Student: The target is an ASCH domain-containing protein from Alphaproteobacteria: MVSCNFKKRFAEPILAGTKAQTIRANRKRHARPGELTHLFTGMRTKYCRRLGVSVCIEATPIRMDLRQGVVFCNDGWIRSQEDLDAFAVRDGFGCWDELVAFWAAEHPGIDEFDGMLIRWQPLVAADPLAIAGAAA

The starting design is a 92-residue minibinder: NKYSKKQKKAYLKMIFKEAMESESSNDILAFYSEAEELAGSKKAAKEVRKIREKLIAAYGEDDSEEDVKDPAWVALLKAGAKVIFPIVMNSL

Here is the predicted structure of the unmutated complex.
Amino acid sequence: MVSCNFKKRFAEPILAGTKAQTIRANRKRHARPGELTHLFTGMRTKYCRRLGVSVCIEATPIRMDLRQGVVFCNDGWIRSQEDLDAFAVRDGFGCWDELVAFWAAEHPGIDEFDGMLIRWQPLVAADPLAIAGAAA
Amino acid sequence: NKYSKKQKKAYLKMIFKEAMESESSNDILAFYSEAEELAGSKKAAKEVRKIREKLIAAYGEDDSEEDVKDPAWVALLKAGAKVIFPIVMNSL
Repeated sequence: MVSCNFKKRFAEPILAGTKAQTIRANRKRHARPGELTHLFTGMRTKYCRRLGVSVCIEATPIRMDLRQGVVFCNDGWIRSQEDLDAFAVRDGFGCWDELVAFWAAEHPGIDEFDGMLIRWQPLVAADPLAIAGAAA
Repeated sequence: NKYSKKQKKAYLKMIFKEAMESESSNDILAFYSEAEELAGSKKAAKEVRKIREKLIAAYGEDDSEEDVKDPAWVALLKAGAKVIFPIVMNSL
């Protein structure tokens, strides 16, 4: 069982299914394809909101150069403003500049971010008992 | 809801085992929220919520998305999970 914790602003896009990916710092254990992913906002606050449970469909290393505006993922580079903006939209931002500002606030002093791109099946049937049965 | 008490108990046992084997504080806190959702009474759900809120208040609230790398915090959350499990199991 692996969780992803989100800022409150991402609750509605995640519930609507328009955001189904996140970029996380490296840790000893990320979700793997086929594993349950538990989605929350504010997990370490008294206002914790359980958004739902889904299945991880991708966990891929990613590197972001926030100073130069370059993303490396899936053995490919994202460098043009148009492609960077499209990437940022898939991650729940309005554009690349908004993603960079968010990153600077959350990770002060980090110009290059190494992490994991985690994607999940969009929340359409958030029934943890049915999903847990399928994952076992 | 459409799940039997037996199905809910089996799921609770599974997520409790996963929480006790975890090294991630956020993954253990996911057990707290799932247990609150599964609770068979409002009283049991409220007790789970109180335990979670007390532990978070004592450690310090933080709205950061990233997990906290602190083995003492992980151990404390596992201790809380051991209290929560029978509360919810007995409510089912």

How does it sit?

Tutor: Its first two helices meet the target's M1, with the second also lying against S3, H38, F40 and R50. An acidic binder loop, E61 to E66, runs along the target's K7, R24 and R44 to K46. All structures and outcomes here are model predictions, so experiments could show something different.

Student: Is the binder swap D67→R bad news for binding?

Tutor: Yes, the prediction is worse. D67 only grazes the target's R44. Arginine hydrogen-bonds to the target's S3 backbone but lies against its positive R27, which loses a salt bridge to the binder's D27. Charge repulsion may outweigh the new bond.

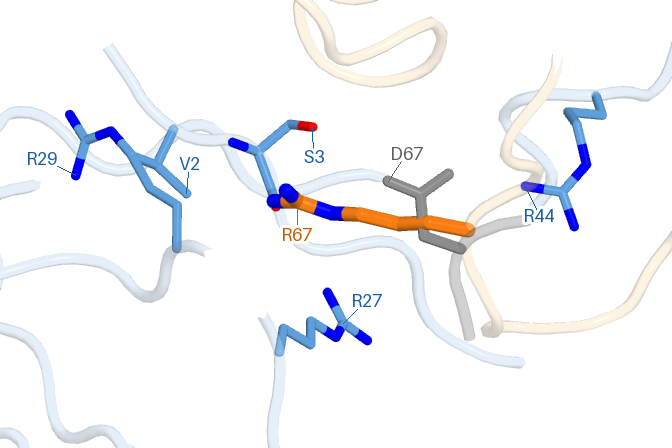
D67→R near the target's S3, R27 and R44, with the old side chain gray, the new one orange and target residues blue. In every panel, a dashed line is a polar contact in that particular model; some don't hold up in repeat predictions, and the text doesn't count them.

Student: After E65→D, does the binder attach better?

Tutor: No, it is predicted to attach less well. Glutamate rests against the target's N5, F6, K7 and R24 and hydrogen-bonds to the K7 backbone. Aspartate, one carbon shorter, retains only their shared salt bridge to R24, so reach seems to matter.

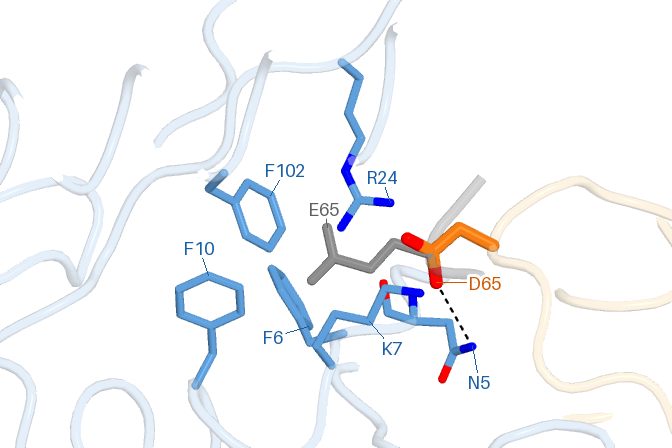
E65→D beside the target's N5, F6, K7 and R24.

Student: Does E66→D weaken or strengthen the association?

Tutor: Neither, as modelled. Both residues bond to the target's R44 through their backbone, which shortening the side chain leaves intact. We keep the starting design as the working design.

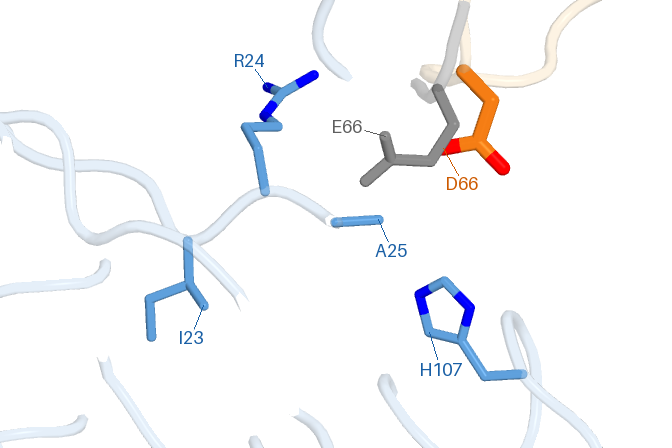
E66→D with the target's R24, A25 and H107.

Student: Is D27→T, in the second helix, bad news?

Tutor: Neither good nor bad in the prediction, so D27 stays. Threonine gives up hydrogen bonds to the target's S3 and the bridge to its R27, touching M1 instead. The binder's L29 also meets the target's M43, which might compensate.

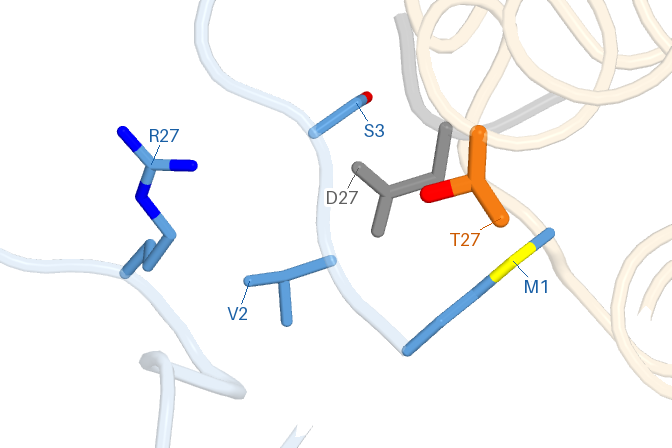
D27→T near the target's M1, S3 and R27.

Student: With D27→H and E61→D together, does it attach better?

Tutor: No, predicted attachment is far poorer. Histidine keeps some bonding to the target's S3 but loses the R27 bridge. In the loop, the shorter D61 still touches the target's T45 but no longer bonds to the K46 backbone. Either swap could be responsible.

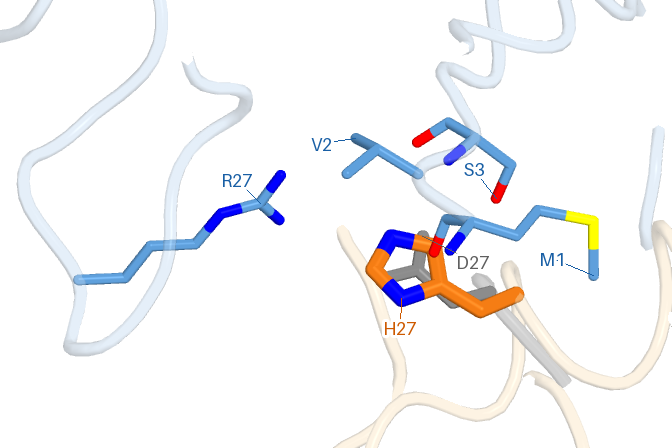
D27→H near the target's V2, S3 and R27.

Student: Do E61→S and S64→W weaken or strengthen the association?

Tutor: They weaken it in the model. Tryptophan gains contacts with the target's F6, K7, F102 and E106 but drops serine's backbone bond to R44. S61 trades the target's T45 and K46 for a backbone bond to R44, while the binder's D62 loses its own. The loop may be shifting unfavorably.

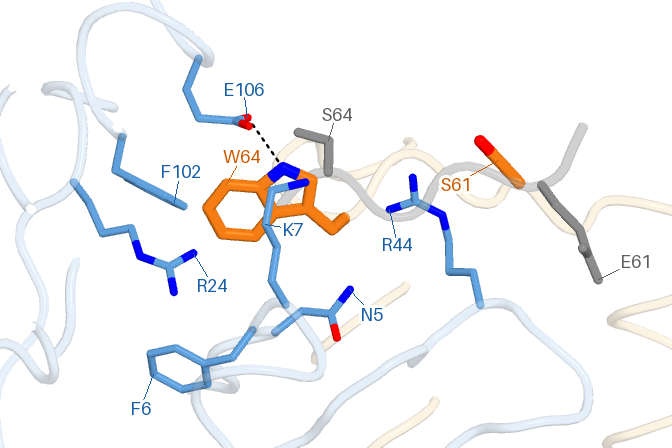
S64→W and E61→S with the target's F6, K7, R44, F102 and E106.

Student: Is E37→D bad news?

Tutor: No, it is predicted to be good news. In the second helix, E37 merely rests against the target's R50, while aspartate forms a salt bridge with it. Other contacts shift too, including the binder's L29 meeting the target's M43, so the bridge may not be the whole reason. This mutant becomes the working design.

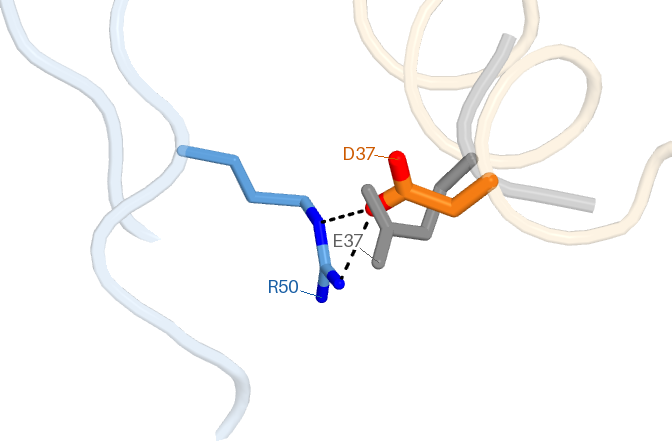
E37→D beside the target's R50.

Student: After E61→R and D62→F, does it attach better?

Tutor: No, it is expected to attach much less well. R61 loses the hold on the target's T45 and K46, and F62 keeps a backbone bond to R44 but cannot form aspartate's salt bridge. Removing two acids and adding a base probably suits this positive patch poorly.

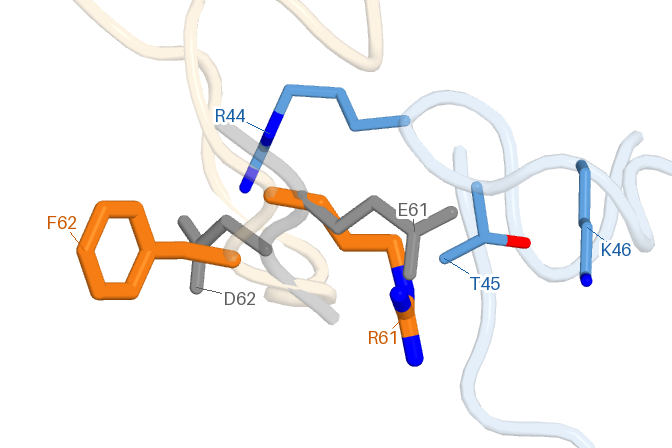
E61→R and D62→F by the target's R44, T45 and K46.

Student: Does Y11→W, in the first helix, weaken or strengthen the association?

Tutor: Neither, by prediction. In the working design, tyrosine only brushes the target's M1 and H38. The larger ring settles against M1, L36, V53, L129 and A132, but the second helix loses some contacts, perhaps offsetting that. Y11 stays.

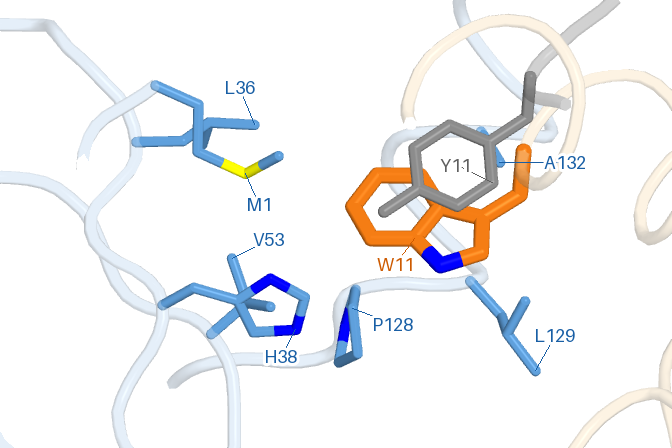
Y11→W among the target's M1, L36, V53, L129 and A132.

Student: Is R52→A bad news?

Tutor: Yes, computed binding falls. Arginine reaches from the third helix to hydrogen-bond with the target's T45 backbone. Alanine has neither the length nor a side-chain donor and makes no lasting contact, which likely explains the loss.

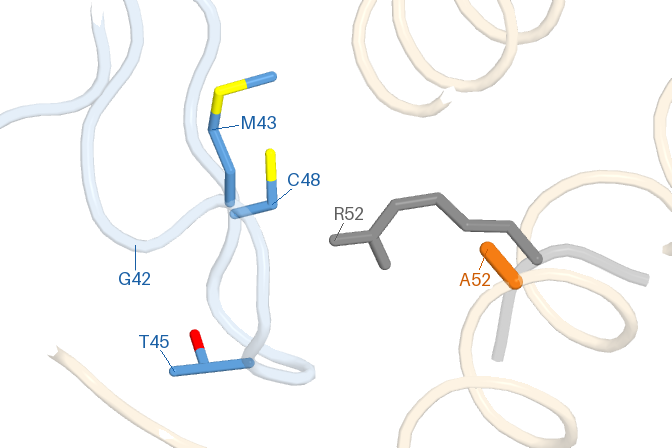
R52→A near the target's M43, T45 and C48.

Student: After D37→Y, does it attach better?

Tutor: No, the prediction is about as before, so D37 stays. Tyrosine replaces the salt bridge to the target's R50 with packing against it. Aromatic rings often sit well against arginine, and the bridge is apparently replaceable.

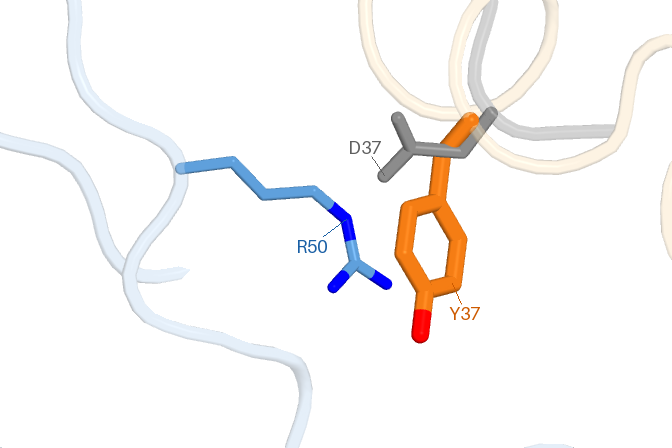
D37→Y beside the target's R50.

Student: Does D27→S weaken or strengthen the association?

Tutor: It greatly weakens the modelled association. Serine has just a backbone bond to the target's S3, where aspartate bonded through its side chain and touched V2. The binder's L29, A30 and E34 lose packing too. Threonine was tolerated without S3 bonds, so the wider loosening may matter more.

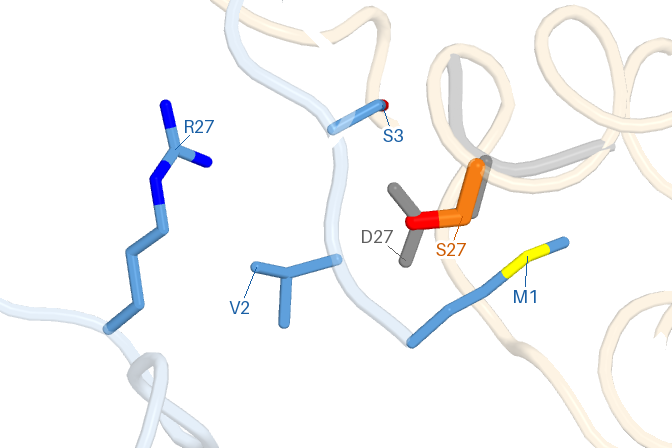
D27→S near the target's M1, V2 and S3.

Student: Is I56→V, in the third helix, bad news?

Tutor: Neither good nor bad, as computed. Valine preserves isoleucine's packing on the target's R44 and also touches T45. Either branched hydrophobic residue seems adequate, and I56 stays.

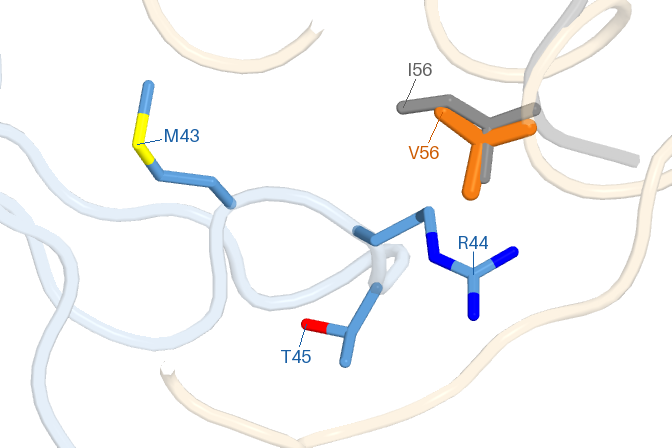
I56→V by the target's R44 and T45.

Student: After E34→Y, does it attach better?

Tutor: Yes, it is predicted to attach better. Both residues lie against the target's M1, H38 and R50. Tyrosine exchanges the R50 salt bridge for a hydrogen bond to H38, and the binder's S33 gains one to R50. A ring with a polar tip plausibly suits this mixed surface. The working design now carries D37 and Y34.

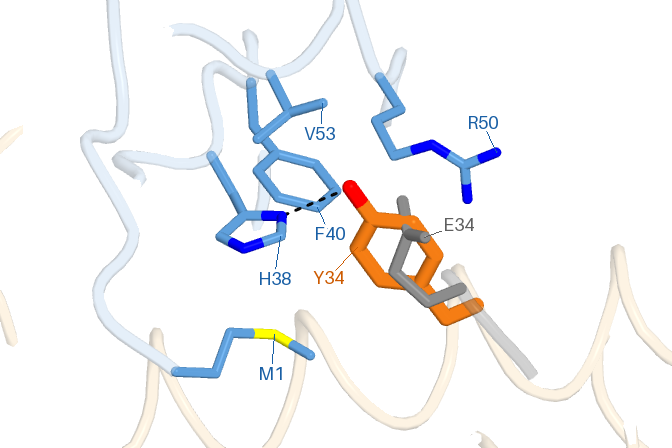
E34→Y among the target's M1, H38, F40 and R50.

Student: Do A30→I and S64→I weaken or strengthen the association?

Tutor: Neither, in the model, so we keep neither. I30 extends alanine's contacts with the target's M1 and F40 to V2, S3 and H38. I64 loses a backbone bond to the target's R44, and the binder's D63 loses its bridge to K7. Gains and losses may cancel.

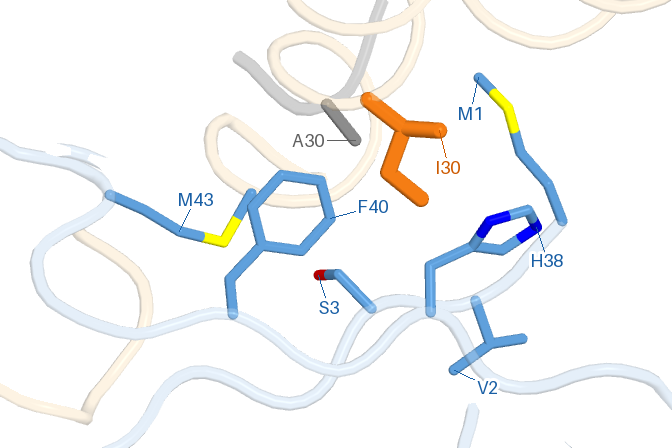
A30→I among the target's M1, V2, S3, H38 and F40.

Student: Are S33→D and W73→F bad news?

Tutor: No, the prediction improves, and both enter the working design. D33 keeps serine's packing on the target's F40 and replaces hydrogen bonds to R50 with a salt bridge. Position 73, in the fourth helix, hardly reaches the target's R44 with either ring. The new charge pair is the more visible explanation, but no mutant separates the swaps.

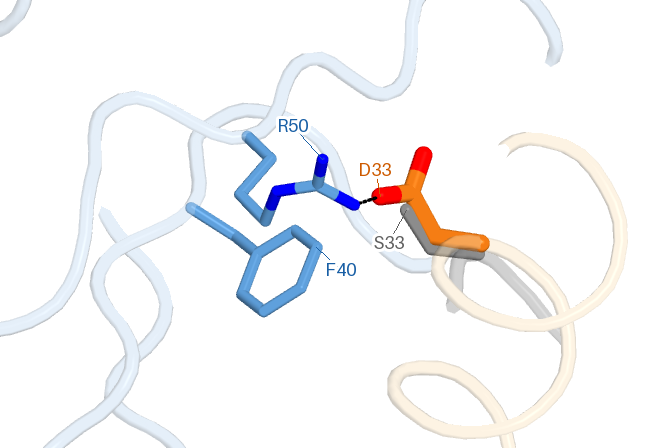
S33→D beside the target's F40 and R50.

Student: After D27→P, does it attach better?

Tutor: No, the prediction is far worse, with no reliable bound arrangement from which to read contacts. Proline cannot make aspartate's side-chain bonds to the target's S3, and its ring may distort the second helix.

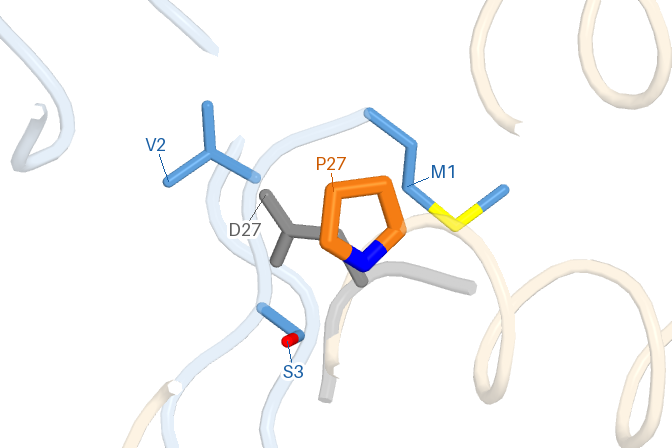
D27→P laid onto the earlier design's pose, near the target's M1, V2 and S3.

Student: Do D37→E and D67→Y weaken or strengthen the association?

Tutor: Neither, as predicted, so the working design stands. E37 now bridges to the target's R50 just as D37 does, so aspartate's earlier advantage may depend on its surroundings. Y67 packs against the target's R27, which D67 only skimmed, without bringing arginine's positive charge.

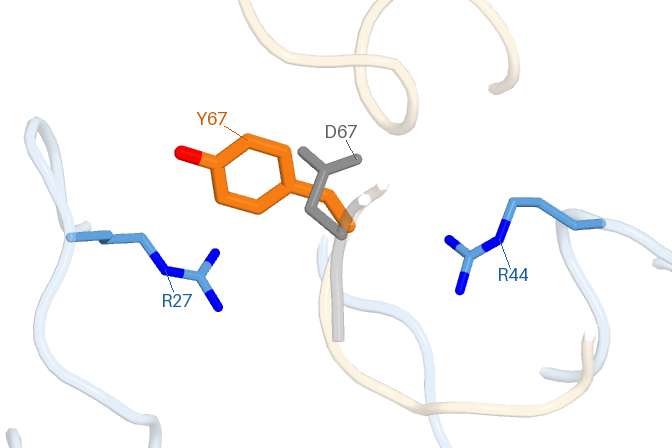
D67→Y near the target's R27 and R44.

Student: Which design is best overall?

Tutor: The one carrying S33→D, E34→Y, E37→D and W73→F, with a confidently modelled interface and far better predicted binding than the start: NKYSKKQKKAYLKMIFKEAMESESSNDILAFYDYAEDLAGSKKAAKEVRKIREKLIAAYGEDDSEEDVKDPAFVALLKAGAKVIFPIVMNSL

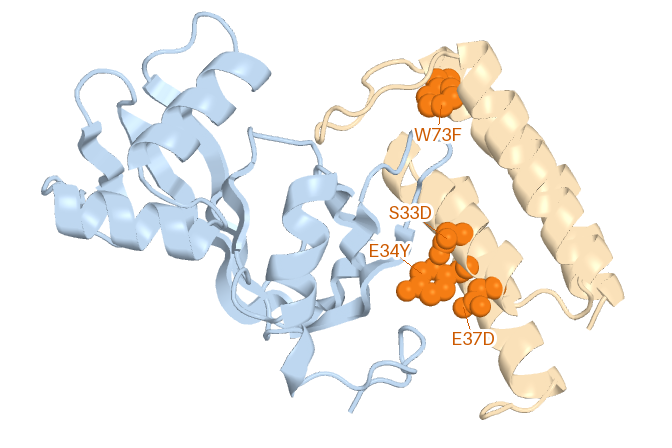
The final complex, with the target pale blue, the binder pale orange and the changed side chains as orange spheres.

Student: What does this target want from a binder?

Tutor: The predictions favor a second helix that surrounds the target's R50, with an acid at binder position 33, a tyrosine at 34 that also bonds to the target's H38, and aspartate at 37, though tyrosine serves there too. D27 is best retained beside the target's S3. Threonine is tolerated, but serine, proline and the histidine-containing mutant fare much worse.

They also favor an acidic loop against the target's K7, R24 and R44 to K46. That means glutamate's full reach at binder position 65, and keeping E61 and D62, although those two change only in paired swaps. From the third helix, the binder's R52 supplies a long hydrogen-bond donor, and position 56 a branched hydrophobic side chain.

Avoid stripping acids from that loop or placing a positive charge at binder position 67, next to the target's R27. Extra bulk at binder positions 11, 30 and 64 adds no predicted benefit in these mutants, even where it touches more of the target.